Student: One arginine stands out at this site on the terminase large subunit domain-containing protein from Priestia megaterium. It is a positive charge on a strand that a 63-residue minibinder lines up against, amid mostly greasy neighbours. Here are the two chains.
Target: MSNKSVQYAKAVIYGDIVAPKQVQQACINFLHEYYWLQDQPNYPYKWSNDIETLVDGIIMNLNFARGAKSAQPMFPNLALFQWFLIQNIFCWVYKEFPTKRKIREVVFTVARKNAKSVLACIIHIIGFFLDEENQTHYIGSNTKQQATIIFDELVSIIKSSPNMQPFFNIKKTYVEFTPKNCKIVALG
Starting binder: MTLEEAQELADKAGIYLFHFPDDDDDDDDDAFFVLIPDRDDEDEELREAFRKIVKFARDRASR

Here is the predicted structure of the unmutated complex.
């Protein structure tokens, strides 16, 4: 079976999912990279099936905390575009150094609380499992209110996800990922 | 700059600009994820492109 990023990109290009022109181009670029560029001798990146499997395993243990799907597992309920974003953040690695990811930095911007804050939380959680030890994540925003909303969403997701709870220590002002001595702090 | 101009600049720079427009369900504004590969920090044109794209994404999301 093709991965979810391939499913999304094909669905967009064939018109099964209606999407803006910019999304259509991103899907074309992804399929070109996935099926053609990564096989070229001079192309420095490849798709990591190992990381794809790890990402699947992490998401299998996450539940939604809020909304119509509250307490339901994320794995069968994330939209394909959410998978496309997540997999493209994490699953491209250097061919020569497969422990290093292609994407070094993600800038996330959102004007209001919504489903996009859940995406930011998922990205942080996956990052804890895949990143180096002793890391500190920061939730920064133009307003303290926005940073608090994202932090509270993260706490709620962990509390709704029983299989994830043993990995985290929730404090008043930060959350610790104990296996790697990492933490996330909201800044305001 | 327009979204089309930002996307063209991102494509040339090897930066990925994901745009999630308003949807039907609620009061969502635009959301952007800007994915930045490892880059030569000394390439001033590439750094300028990166800075412009991030500013565009933040400005549109902050409206």
């Amino acid at each position: 079976m093709s991965n979810k990023s391939v499913q999304y990109a094909k669905a967009v290009i064939y018109g099964d999912i209606v999407a803006p022109k910019q999304v259509q181009q991103a899907c074309i670029n992804f399929l070109h990279e996935y099926y053609w560029l990564q096989d070229q001798p001079n192309y420095p990146y490849k798709w990591s099936n190992d990381i794809e499997t790890l990402v699947d395993g992490i998401i299998m243990n996450l539940n939604f905390a809020r909304g119509a799907k509250s307490a339901q597992p994320m794995f069968p309920n994330l939209a394909l575009f959410q998978w496309f974003l997540i997999q493209n953040i994490f699953c491209w690695v250097y061919k020569e150094f497969p422990t290093k990811r292609k994407i070094r930095e993600v800038v996330f911007t959102v004007a209001r609380k919504n489903a996009k804050s859940v995406l930011a939380c998922i990205i942080h959680i996956i990052g804890f499992f895949l990143d180096e030890e002793n890391q500190t994540h920061y939730i920064g925003s133009n307003t303290k209110q926005q940073a608090t909303i994202i932090f509270d969403e993260l706490v709620s997701i962990i509390k709704s996800s029983p299989n994830m709870q043993p990995f985290f220590n929730i404090k008043k002002t930060y959350v610790e990922f104990t296996p790697k001595n990492c933490k996330i702090v909201a800044l305001g | 700059m327009t979204l089309e101009e930002a996307q063209e600049l991102a494509d040339k720079a090897g930066i990925y600009l994901f745009h999630f427009p308003d949807d039907d369900d609620d009061d969502d504004d635009d959301a952007f994820f800007v994915l930045i590969p490892d880059r030569d920090d000394e390439d001033e044109e590439l750094r300028e492109a990166f800075r412009k794209i991030v500013k565009f994404a933040r400005d549109r999301a902050s409206r």
What holds that arginine, and what surrounds it?

Tutor: It is the target's Arg104, and the binder's Asp38, in a loop, forms a salt bridge with it. Next door, binder strand 31 to 36 pairs with target strand 104 to 109, while Phe18, Phe20, Phe33 and Leu35 of the binder cover a greasy patch that includes the target's Leu85. Keep in mind that structures and outcomes alike are computed: a model's judgement of the interface, not an assay, labels each design, and whether any of them really binds is unknown.

Student: The first design has three mutations: aspartate 23 to glutamate in a loop, and phenylalanine 33 to leucine and isoleucine 36 to tyrosine in the pairing strand. Does it outperform the starting binder, our first running best?

Tutor: Yes, it is predicted to outperform it by a wide margin, so all three carry forward. Phe33 packed on the target's Leu85, Phe108, Leu119 and Ile123; Leu33 packs on Leu85, Ile89 and Phe108. Residue 36 keeps its backbone pairing, but its side chain now packs on Arg104 instead of Glu105. Asp23 touched nothing steadily, whereas Glu23 forms a salt bridge with the target's Lys116, perhaps because it is longer. The three came together, so none can claim the gain alone.

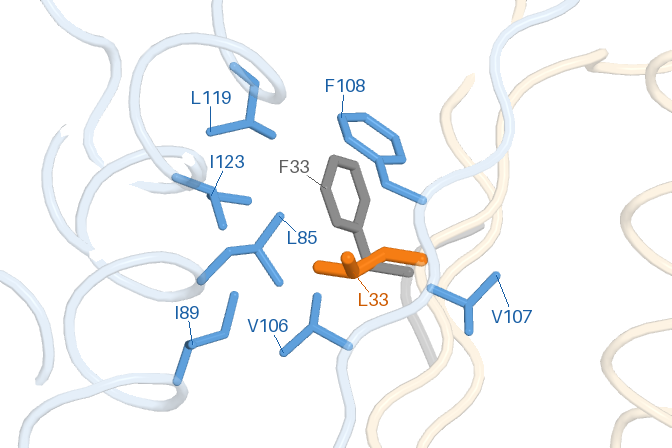
Close-up of phenylalanine 33 to leucine, old side chain gray and new one orange, with target residues Leu85, Ile89, Val106, Val107, Phe108, Leu119 and Ile123 in blue. Here and below, any dashes link polar atoms that lie close in one sampled model; the discussion ignores those that don't recur across predictions.

Student: Next, phenylalanine 20 to glutamate in the first strand, with glutamate 23 back to aspartate. Is it correct to say this design outperforms the running best?

Tutor: Incorrect; it is predicted to underperform, and the running best stands. Phe20 packed on the target's Phe81, Leu85, Phe108, Lys116 and Leu119. Glu20 keeps only Phe81 and Lys116, and Asp23 loses the salt bridge with Lys116. A charged side chain probably suits that greasy patch poorly, though the two mutations are not separated.

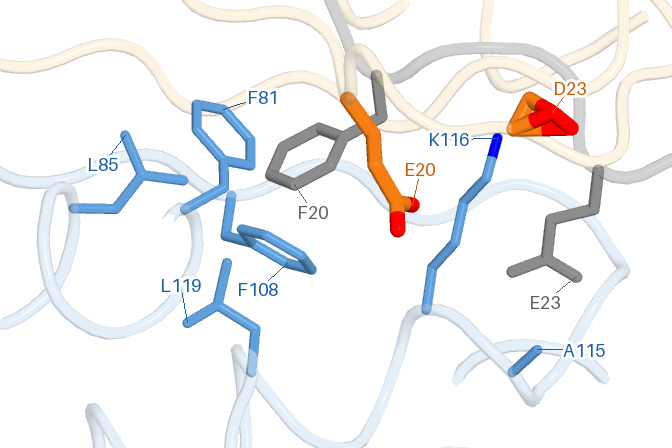
Close-up of phenylalanine 20 to glutamate and glutamate 23 to aspartate, with target residues Phe81, Leu85, Phe108, Ala115, Lys116 and Leu119.

Student: Now leucine 33 to tyrosine and tyrosine 36 to lysine in the strand, plus arginine 47 to tyrosine in the second helix. Is the binder likely to become stickier?

Tutor: No, it is predicted to be much less sticky, and nothing is kept. Leu33 sat on the target's Leu85, Ile89 and Phe108, Tyr36 packed on Arg104, and Arg47 paired with Glu105 while lying close to Arg104's like charge. The new complex is too uncertain to read contacts from. Lysine 36 would put a positive charge near Arg104, which may contribute, but the blame can't be divided.

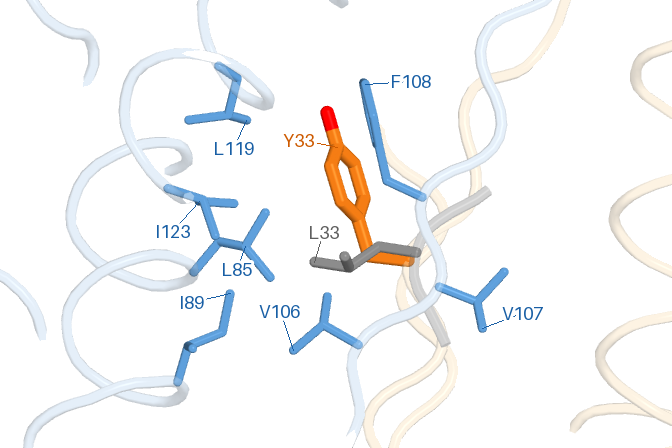
Close-up of leucine 33 to tyrosine, with target residues Leu85, Ile89, Val106, Val107, Phe108, Leu119 and Ile123.

Student: What is the verdict on aspartate 30 to valine in the loop, with valine 54 to leucine and arginine 58 to lysine in the second helix?

Tutor: Detrimental, by a large predicted margin; the running best is unchanged. Asp30 had paired backbone to backbone with the target's Ala111 and packed on it, Val54 packed on Val107, and Arg58 only grazed Thr109 and Asn142. No reliable arrangement emerges for the mutated binder, so the contacts don't show which change matters.

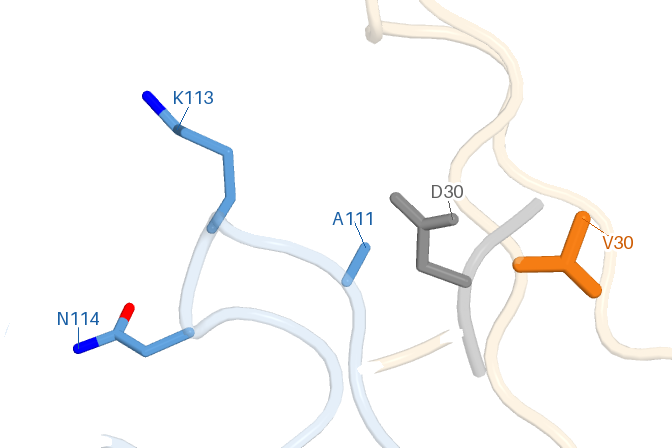
Close-up of aspartate 30 to valine, with target residues Ala111, Lys113 and Asn114.

Student: Valine 34 to isoleucine in the strand and alanine 61 to serine in the second helix: does the pair help or hurt?

Tutor: It helps, according to the prediction, and both mutations carry forward. Ile34 keeps the backbone pairing with the target's Val107 and adds side-chain packing on it. Ala61 made only glancing contacts; Ser61 hydrogen-bonds to Thr109, plausibly because it brings a hydroxyl that alanine lacks. Asp30's backbone pairing with Ala111 disappears, yet the design still comes out ahead.

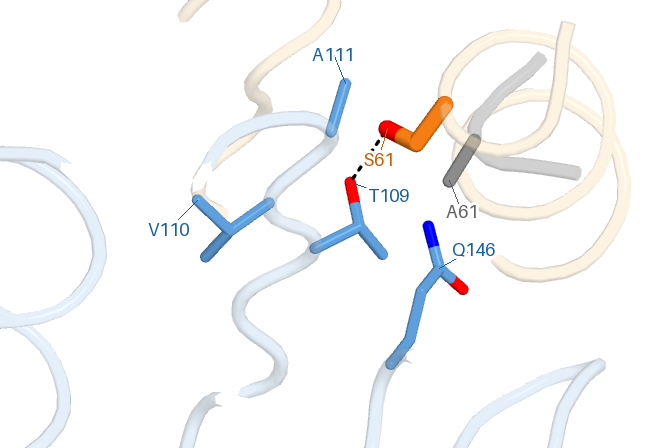
Close-up of alanine 61 to serine, with target residues Thr109, Val110, Ala111 and Gln146.

Student: Does phenylalanine 32 to leucine in the strand, with glutamate 42 to tyrosine in a loop, outperform the running best?

Tutor: No, it is predicted to underperform badly, and neither is kept. Leu32 retains the paired backbone contact with the target's Thr109 but loses an additional backbone hydrogen bond there. Tyr42 gives up Glu42's salt bridge with Arg104, and Ser61 loses its hydrogen bond to Thr109. Losing the negative charge opposite Arg104 is a likely cost, though not an isolated one.

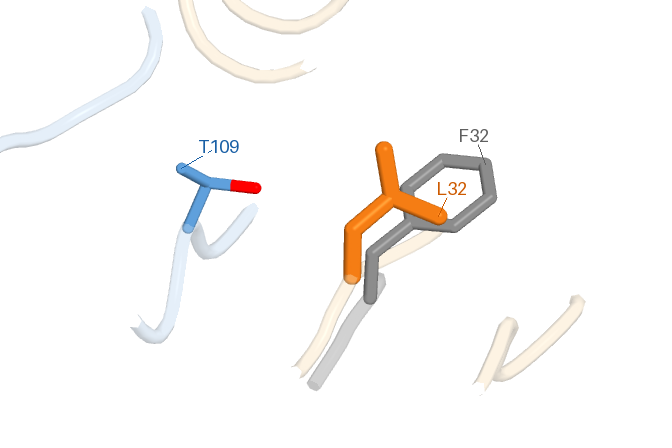
Close-up of phenylalanine 32 to leucine, with target residue Thr109.

Student: Three loop mutations now: aspartate 22 to serine, aspartate 24 to serine and aspartate 40 to proline. Is it correct that they outperform the running best?

Tutor: Correct; the design is predicted to be better, and all three carry forward. None of these positions touches the target steadily before or after. The one gain is elsewhere: the side chain of Asp29 hydrogen-bonds to the backbone of the target's Lys113. Direct contacts therefore don't explain the result; less crowding of negative charge within the binder may.

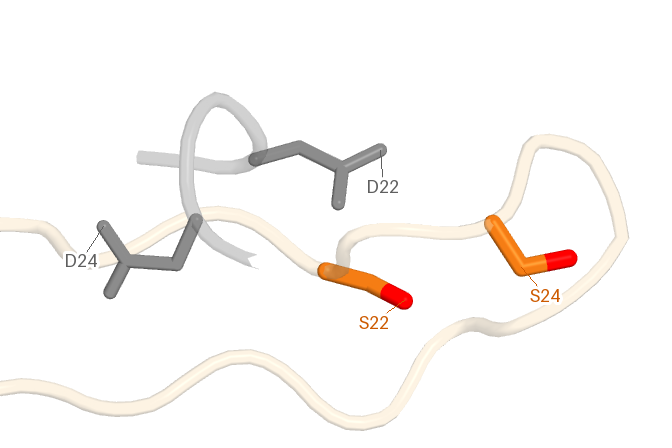
Close-up of aspartate 22 to serine and aspartate 24 to serine, the old binder laid onto the new pose, with no target residue close enough to be drawn.

Student: What about phenylalanine 20 to tyrosine, phenylalanine 32 to tryptophan and isoleucine 34 to leucine, all in strands? Stickier?

Tutor: No, much less sticky by prediction, so the running best holds. Tyr20 keeps the target's Phe81 but loses packing on Leu85, Phe108 and Lys116, as well as a backbone hydrogen bond to Asn114. Trp32 loses the additional backbone bond to Thr109, and Leu34 loses its packing on Val107. Tyrosine's polar hydroxyl may be unwelcome in the greasy patch, but three mutations share this loss.

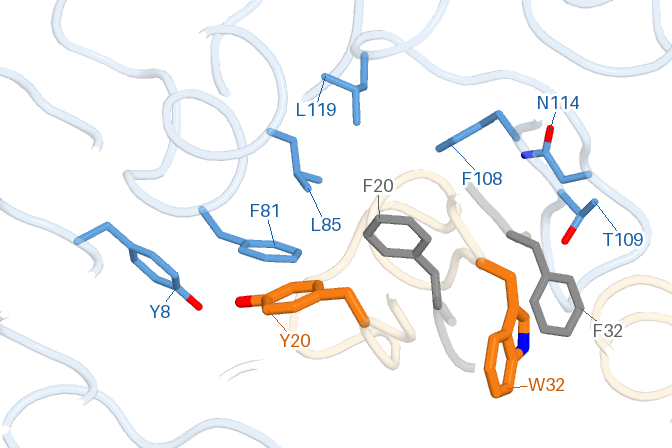
Close-up of phenylalanine 20 to tyrosine and phenylalanine 32 to tryptophan, with target residues Tyr8, Phe81, Leu85, Phe108, Thr109, Asn114 and Leu119.

Student: And the verdict on glutamate 42 to valine with arginine 58 to lysine?

Tutor: Detrimental, with a large predicted drop; neither is adopted. Val42 again loses the salt bridge with the target's Arg104. Arg58's side chain had hydrogen-bonded to Asn142, while Lys58 reaches it only through its backbone. Valine's lack of charge is a reasonable suspect, with lysine 58 a possible accomplice.

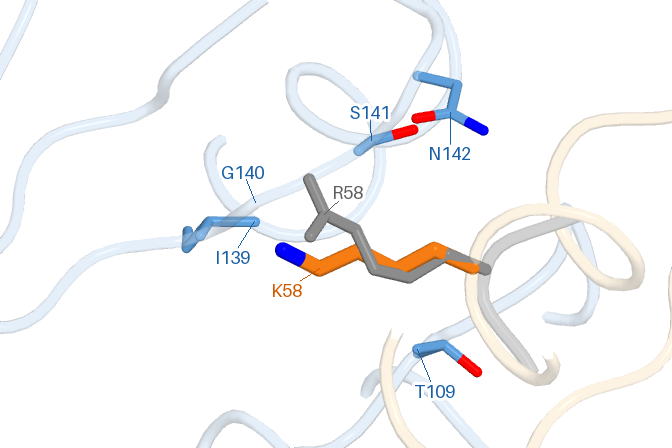
Close-up of arginine 58 to lysine, with target residues Thr109, Ile139, Gly140, Ser141 and Asn142.

Student: Does glutamate 23 to glutamine, together with isoleucine 34 to glutamine, help or hurt?

Tutor: It hurts, and the predicted fall is large, so both are dropped. Gln34 keeps both the backbone pairing and the packing on the target's Val107. Residue 23 merely shifts from grazing Ala115 to grazing Lys116. Asp29 loses its contacts with Lys113, but Asp28 gains a salt bridge with Lys116. These contacts don't account for so large a fall; a polar side chain at 34 may simply suit the spot less.

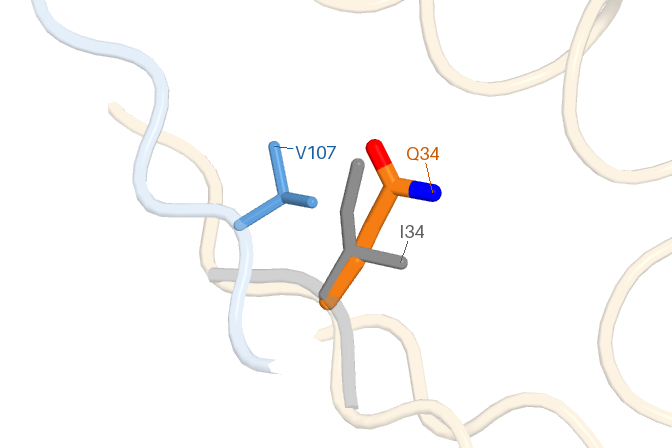
Close-up of isoleucine 34 to glutamine, with target residue Val107.

Student: Phenylalanine 32 to leucine returns, this time with glutamate 42 to arginine. Does it outperform the running best?

Tutor: No, it is predicted to underperform, plainly but not drastically, and the running best stays. Leu32 again loses the additional backbone bond to the target's Thr109. Arg42 loses the salt bridge with Arg104, as expected when one positive charge faces another. Asp29 and Ser61 also lose contacts, so the cause remains shared.

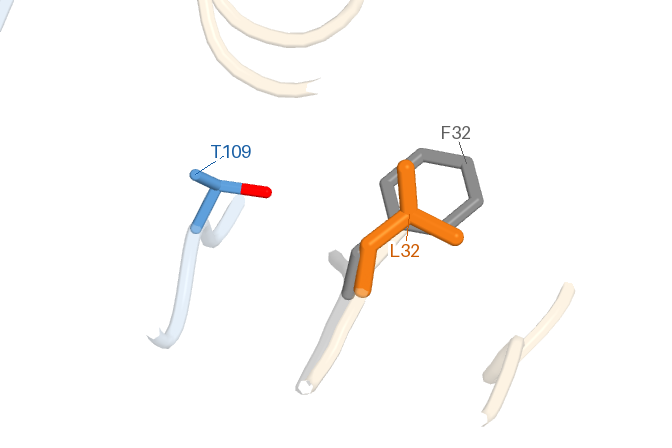
Close-up of phenylalanine 32 to leucine, with target residue Thr109.

Student: Is it correct that leucine 35 to tryptophan in the strand, with alanine 57 to histidine in the second helix, outperforms?

Tutor: Incorrect; it is predicted to be far worse, and neither is kept. Leu35 packed on the target's Ile89, Ile103 and Val106, and Ala57 lightly touched Thr109. The altered complex can't be placed with any certainty. Both replacements are much bulkier, so crowding is a fair guess, but not one the contacts can confirm.

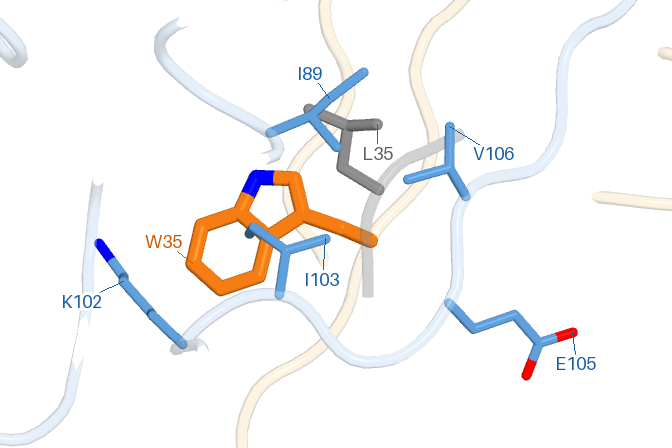
Close-up of leucine 35 to tryptophan, with target residues Ile89, Lys102, Ile103, Glu105 and Val106.

Student: Leucine 3 to tyrosine in the first helix and alanine 31 to asparagine at the start of the second strand: likely stickier?

Tutor: Yes, predicted to be stickier, and both carry forward. Leu3 had no steady contact; Tyr3 packs on the target's Gln22. Ala31 packed on Asn114, whereas Asn31 packs on Val110 and its side chain hydrogen-bonds to the backbone of Ala111. Asparagine's polar group probably makes that bond possible. Tyr16 also gains a hydrogen bond to Glu33, while Asp29 loses Lys113.

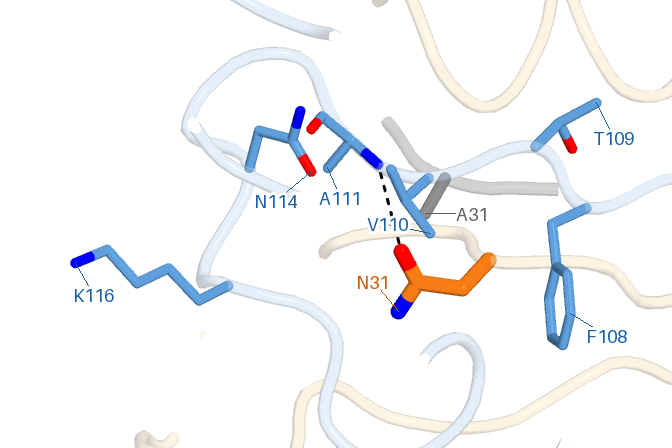
Close-up of alanine 31 to asparagine, with target residues Phe108, Thr109, Val110, Ala111, Asn114 and Lys116.

Student: Verdict on tyrosine 16 to histidine in the first strand, with arginine 58 to valine?

Tutor: Neutral: the two designs are predicted to perform about alike, so the running best keeps Tyr16 and Arg58. His16 retains the hydrogen bond to the target's Lys102 but loses the one to Glu33 and the packing on Lys102 and Ile103. Residue 58 only brushes Thr109 either way. The contacts don't explain why the loss at 16 costs so little.

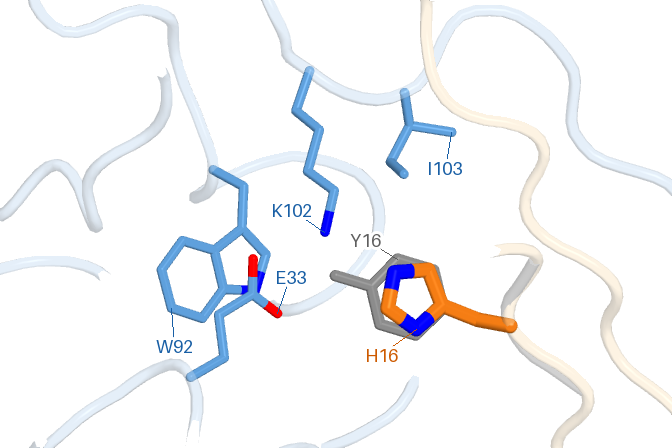
Close-up of tyrosine 16 to histidine, with target residues Glu33, Trp92, Lys102 and Ile103.

Student: Does leucine 33 to glycine with tyrosine 36 to phenylalanine help or hurt?

Tutor: It hurts, heavily by prediction, and the running best stands. Leu33 packed on the target's Leu85, Ile89 and Phe108, and Tyr36 on Arg104 and Glu105. The model settles on no dependable arrangement for the new pair. Glycine has no side chain to fill the greasy patch, a likely problem, though phenylalanine 36 can't be cleared.

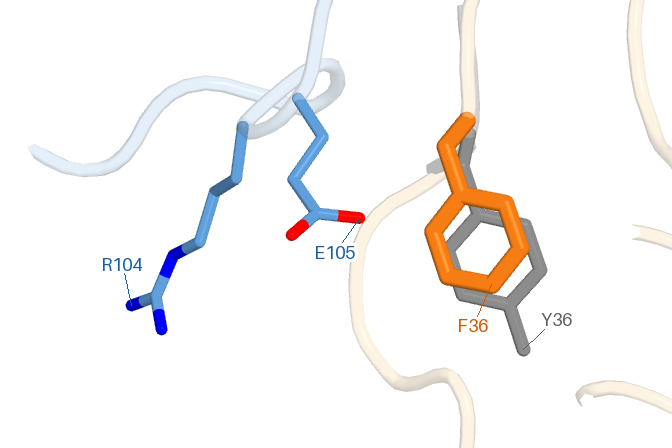
Close-up of tyrosine 36 to phenylalanine, with target residues Arg104 and Glu105.

Student: Does isoleucine 34 to leucine with serine 61 to tyrosine outperform the running best?

Tutor: No, it is predicted to fall far short, and neither is adopted. Ile34 packed on the target's Val107; Ser61 hydrogen-bonded to both the side chain and backbone of Thr109 and packed on Val110. Their replacements leave the binder without a trustworthy placement. Tyrosine is far larger than serine and may not fit, but leucine 34 shares the blame.

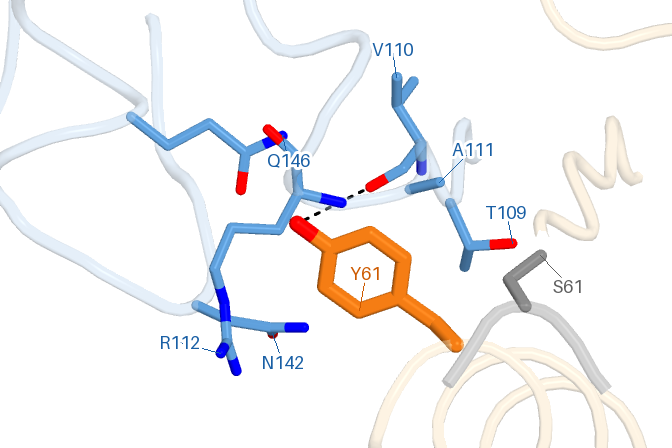
Close-up of serine 61 to tyrosine, with target residues Thr109, Val110, Ala111, Arg112, Asn142 and Gln146.

Student: So which design ends up best?

Tutor: The one that added Tyr3 and Asn31 to the earlier gains. It is predicted to be far better than the starting binder.
Final binder: MTYEEAQELADKAGIYLFHFPSESDDDDDDNFLILYPDRPDEDEELREAFRKIVKFARDRSSR

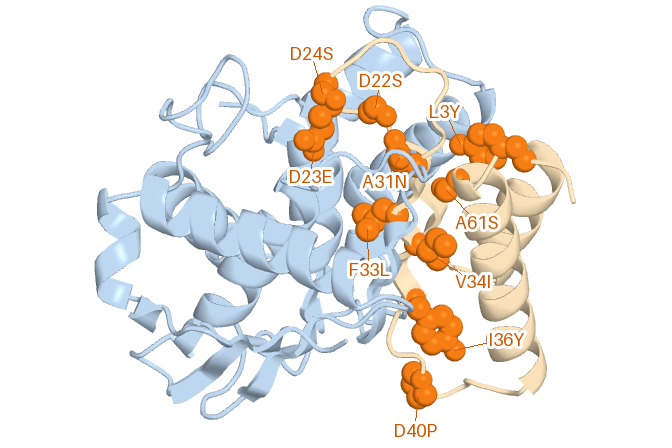
The whole final complex, target pale blue and binder pale orange, with the side chains that differ from the start as orange spheres.

Student: What does this target want from a binder, then?

Tutor: The predictions favor a strand that pairs with target residues 104 to 109, with greasy side chains over the patch beside it. That means phenylalanine at 20 and leucine at 33 and 35; designs with charge or a hydroxyl at 20, tyrosine or glycine at 33, or tryptophan at 35 all fare worse, always alongside other mutations. Isoleucine suits 34 better than leucine or glutamine, and phenylalanine is the safer choice at 32, with the same caution.

Around Arg104, they favor negative charge: Asp38 and Glu42 both form salt bridges with it, and every design that replaces Glu42 does worse. Tyrosine at 36 belongs to the best design, while lysine and phenylalanine there appear only in losing combinations.

At the edges, small polar groups look useful: Ser61 at Thr109 and Asn31 at Ala111. Tyr3 adds packing on Gln22. Position 16 seems tolerant, as does 58 toward valine, though both were tested in one design. Avoid bulk at 61, and consider thinning out loop aspartates that touch nothing. These are patterns in predictions, and only experiments could show whether they hold.